# Designing a minibinder against a Knr4/Smi1-like protein

The starting design is an 86-residue minibinder that rests two helices against a Knr4/Smi1-like domain-containing protein from Streptomyces silvensis.

Target sequence, possibly one domain of the protein: MTGHQDLELDIDWGVVQGQLGALLPGDFKRLCEAFGEGEFSAYLYVHSTRGGDRLDVVEELNDLRATLATMLNRERAYEPYHLFEPGRGGLIPWARAVEEGVEFFWLAGDDDPAEWPVLARKDPAEEWHSFAMGVPEFIYHMLTDADFSPFGITELFPEPSYEMY

Starting design: MSKKQRMKKRLIKRINKLFQKVMELLEELEDSDDEEEQEFLQWMIAMIKFDLKFFINILKKISDDDDDDKELIKQFEKQLKEVEKQ

On binder helix 1, Met7 and Arg10 meet target Glu39. Helix 2 supplies most of the interface: its Trp43, Phe50, Phe54, Phe55 and Ile58 provide nonpolar contacts, while its Asp51, Lys53 and Lys61 form salt bridges. All structures and changes in binding described here are computed, and none has been checked by experiment.

1. With tyrosine in place of Met7 on helix 1, the mutant ranks far lower than the starting design. Methionine lies against target Glu39, Glu163 and Tyr165. A rigid ring may fit poorly there, but the mutant cannot be placed reliably on the target, so the cause is uncertain.

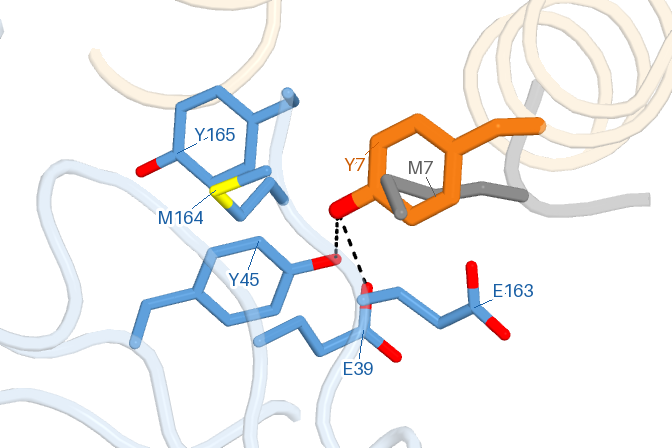
Tyrosine (orange) in place of Met7 (gray), with target residues including Glu39, Glu163 and Tyr165 in blue. Dashes in these pictures mark polar contacts in a single prediction; the text goes by what most predictions agree on, which may be fewer bonds.

2. Serine in place of Gln42 on helix 2 leaves the ranking about level. Neither side chain holds a lasting contact with the target. Although binder Phe50 now reaches target Thr67, the starting design remains the current lead.

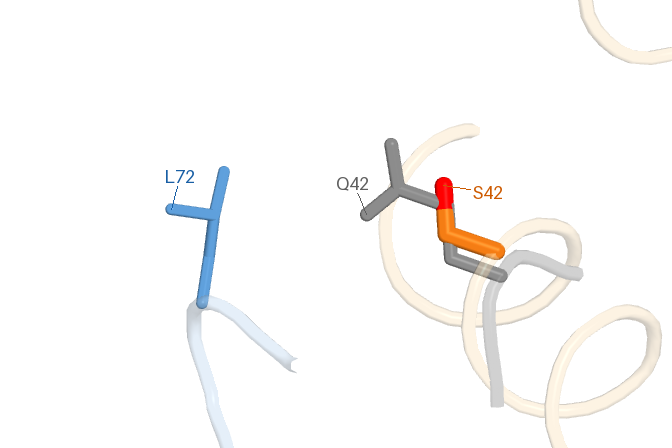
Serine in place of Gln42, near target Leu72.

3. Phenylalanine in place of Met7 is disfavored by the calculation. The ring still meets target Glu39 and Tyr165 but exchanges Glu163 for Tyr45, and binder Phe54 and Lys61 lose contacts. Both aromatic replacements fall behind, suggesting that this site suits a flexible chain.

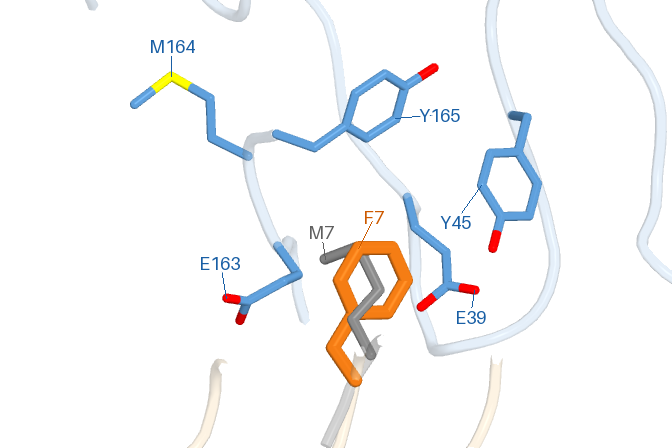
Phenylalanine in place of Met7, with target Glu39, Tyr45 and Tyr165.

4. With methionine in place of Lys3 and lysine in place of Arg10, computed binding goes down. On helix 1, Met3 only grazes target Glu163, where lysine had rested. Binder Lys10 forms salt bridges with target Glu39 and Glu163 but gives up arginine's contact with target Ala42. Either replacement could be responsible.

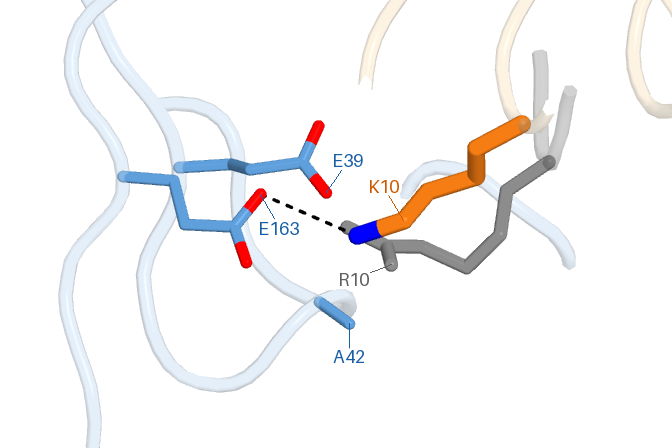
Lysine in place of Arg10, with target Glu39, Ala42 and Glu163.

5. The mutant with aspartate in place of Gln42 and valine in place of Ile62 ranks higher and becomes the current lead. Unlike glutamine, Asp42 settles against target Leu72 and hydrogen-bonds to its backbone, a natural role for a carboxylate. Binder Val62 keeps isoleucine's contact with target Tyr165, and binder Phe50 reaches target Thr67. The new hydrogen bond is a plausible cause, though the replacements are not tested separately.

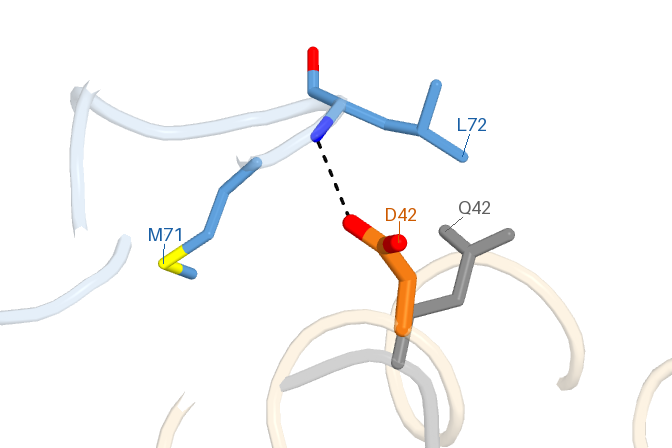
Aspartate in place of Gln42, beside target Met71 and Leu72.

6. Tyrosine in place of Arg14, together with histidine in place of Phe50, comes out ahead in the prediction, and both are kept. On helix 1, arginine engaged target Val98; tyrosine lies along target Val98 and Glu99 and hydrogen-bonds to the backbone of Glu99 and Glu100 in that loop. On helix 2, histidine preserves the ring contacts with target Asp63, Leu64 and Thr67 while adding hydrogen bonds to target Glu60, Thr67 and Arg96. Polar rings seem to suit these surfaces, although the share of each is unknown.

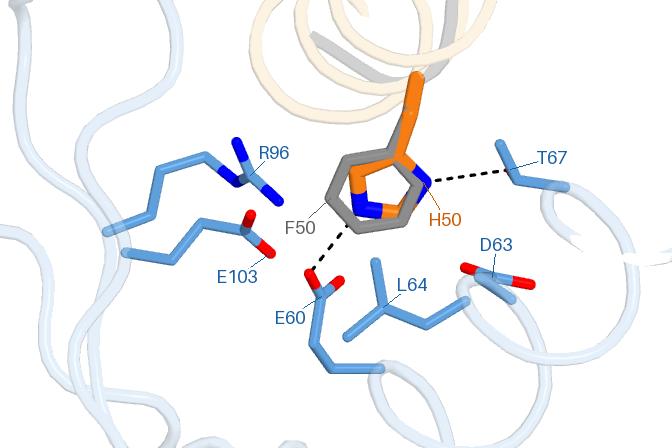
Histidine in place of Phe50, among target Glu60, Asp63, Leu64, Thr67 and Arg96.

7. Computed binding goes up with lysine in place of Leu11, which joins the current lead. Leucine on helix 1 merely brushed target Tyr45, whereas lysine forms a salt bridge with target Glu39. Binder Arg10 now pairs with target Glu99, while binder Tyr14 loses its hydrogen bond to that residue. Better charge pairing probably outweighs the contacts lost.

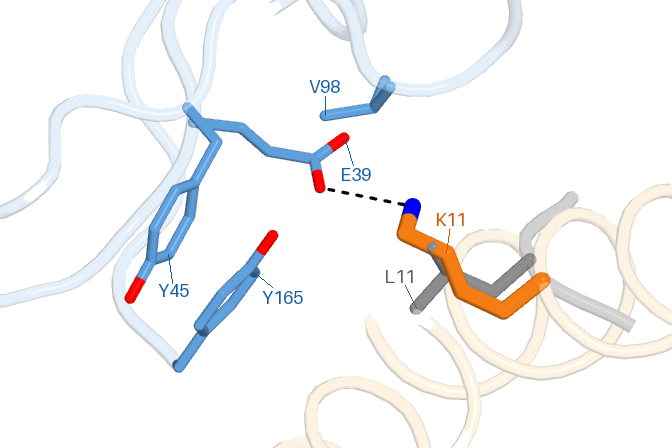
Lysine in place of Leu11, with target Glu39, Tyr45, Val98 and Tyr165.

8. Arginine in place of Lys3, combined with alanine in place of Asp51, ranks lower than the current lead. Arginine maintains the contact with target Glu163, but alanine on helix 2 cannot reproduce aspartate's salt bridge to target Arg96. That loss is the likelier explanation, although the pair does not isolate it.

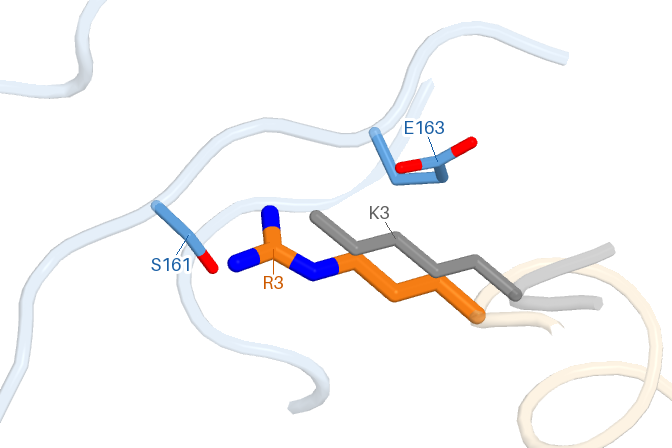
Arginine in place of Lys3, near target Ser161 and Glu163.

9. With phenylalanine in place of Tyr14 and arginine in place of Lys61, the mutant comes out far behind in the prediction. Lacking a hydroxyl, phenylalanine loses the hydrogen bond to the backbone of target Glu100. Arginine retains the salt bridges to target Glu37 and Asp56, but leaves target Tyr165 and approaches the positive charge of target Arg54. Both changes may contribute.

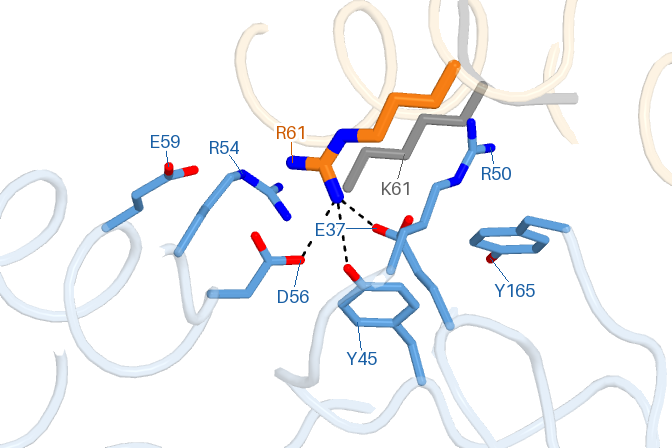
Arginine in place of Lys61, with target Glu37, Arg54, Asp56 and Tyr165.

10. Methionine in place of Lys11, paired with tryptophan in place of Phe54, is disfavored by the calculation. Methionine trades the salt bridge with target Glu39 for contact with target Tyr45. Tryptophan meets target Tyr45, His47 and Arg96, just as phenylalanine does, so the larger ring apparently offers nothing to offset the lost charge.

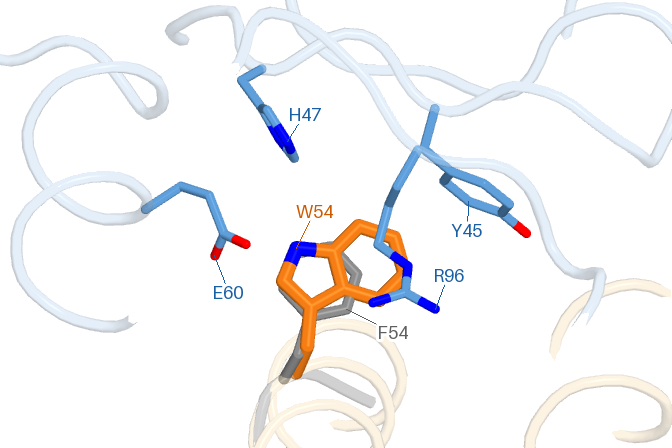
Tryptophan in place of Phe54, with target Tyr45, His47, Glu60 and Arg96.

11. With valine in place of Arg10, computed binding goes down sharply. The salt bridge to target Glu99 disappears, and the short, neutral side chain finds no stable partner. Binder Trp43 also parts from target Arg76. Reach and positive charge both appear useful here.

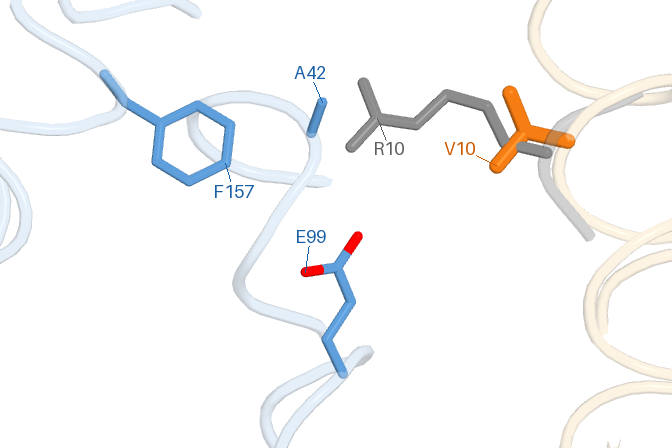
Valine in place of Arg10, with target Ala42, Glu99 and Phe157.

12. Tyrosine in place of Asp42 ranks far lower. The hold on target Leu72 is gone, and neighboring binder residues Trp43 and Met44 lose target Arg76 and Pro124, respectively. This single replacement supports the idea that aspartate anchors its stretch of helix 2.

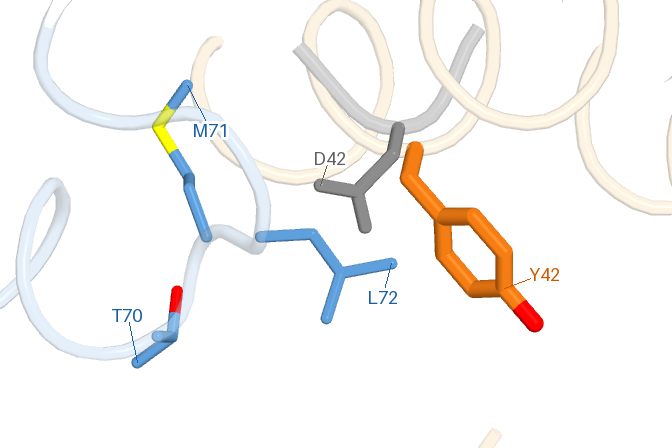
Tyrosine in place of Asp42, near target Thr70, Met71 and Leu72.

13. Tyrosine in place of Lys53, with isoleucine in place of Val62, leaves computed binding essentially unchanged, and neither is kept. Tyrosine leans on target Asp63 where lysine made a salt bridge, and isoleucine touches target Tyr165 as valine does. Both sites seem tolerant, unless opposing effects cancel.

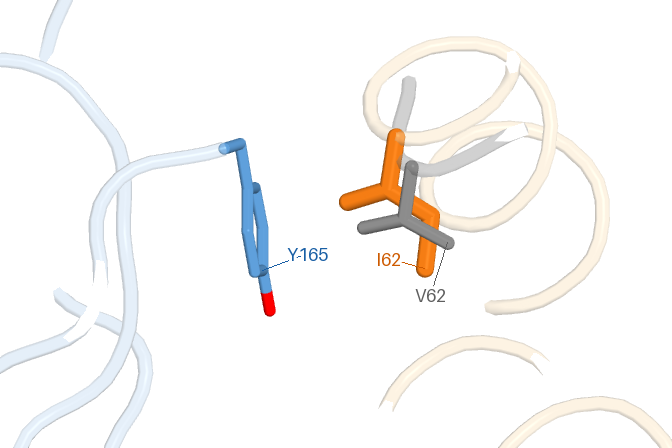
Isoleucine in place of Val62, beside target Tyr165.

14. Arginine in place of Phe55 is strongly disfavored by the calculation. The phenyl ring on helix 2 sits against target Arg96 and Val98. Arginine hydrogen-bonds to that valine's backbone but brings a positive charge close to target Arg96. Repulsion and lost nonpolar contact probably dominate.

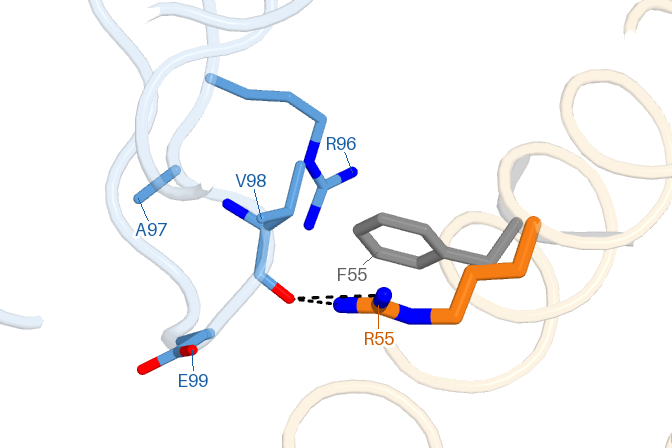
Arginine in place of Phe55, with target Arg96, Ala97, Val98 and Glu99.

15. With serine in place of both Lys3 and Asp42, the mutant falls far behind in the prediction. Binder Ser3 gains a hydrogen bond to target Glu163, but binder Ser42 lets go of target Leu72. The adjacent contacts with target Arg76 and Pro124 vanish as in mutant 12, which points toward the missing aspartate without clearing the other replacement.

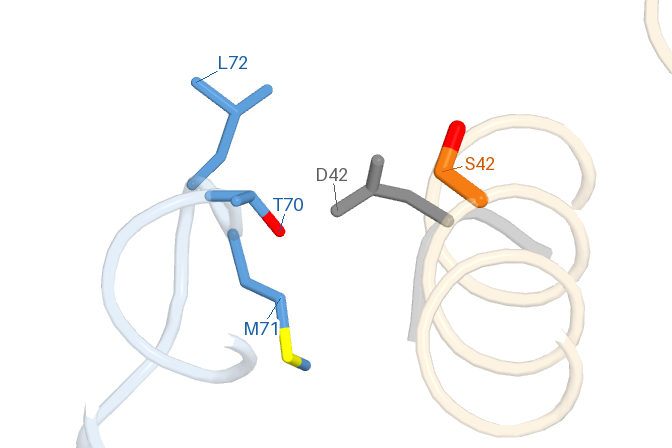
Serine in place of Asp42, near target Thr70, Met71 and Leu72.

The best design overall is mutant 7, which carries Lys11, Tyr14, Asp42, His50 and Val62. It ranks far higher than the start, and its interface is predicted with confidence.

Final design: MSKKQRMKKRKIKYINKLFQKVMELLEELEDSDDEEEQEFLDWMIAMIKHDLKFFINILKKVSDDDDDDKELIKQFEKQLKEVEKQ

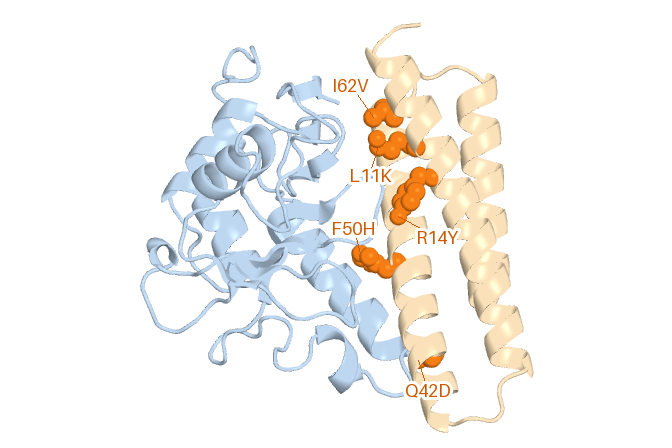
The final complex, with the target pale blue, the binder pale orange and side chains that differ from the start as orange spheres.

For this target, the predictions favor a helix 1 with long, positive side chains at positions 10 and 11, facing target Glu99 and Glu39, a flexible methionine at 7, and probably tyrosine at 14. On helix 2 they favor aspartate at 42 for the backbone of target Leu72 and phenylalanine at 55 against target Arg96 and Val98. Evidence from paired replacements also supports histidine at 50, aspartate at 51 and lysine at 61. Binder Trp43, Phe54 and Ile58 add nonpolar contact, while positions 53 and 62 appear to allow variation. The changes to avoid are aromatic rings at 7, removal of the charged anchors, and a positive charge at 55 beside target Arg96.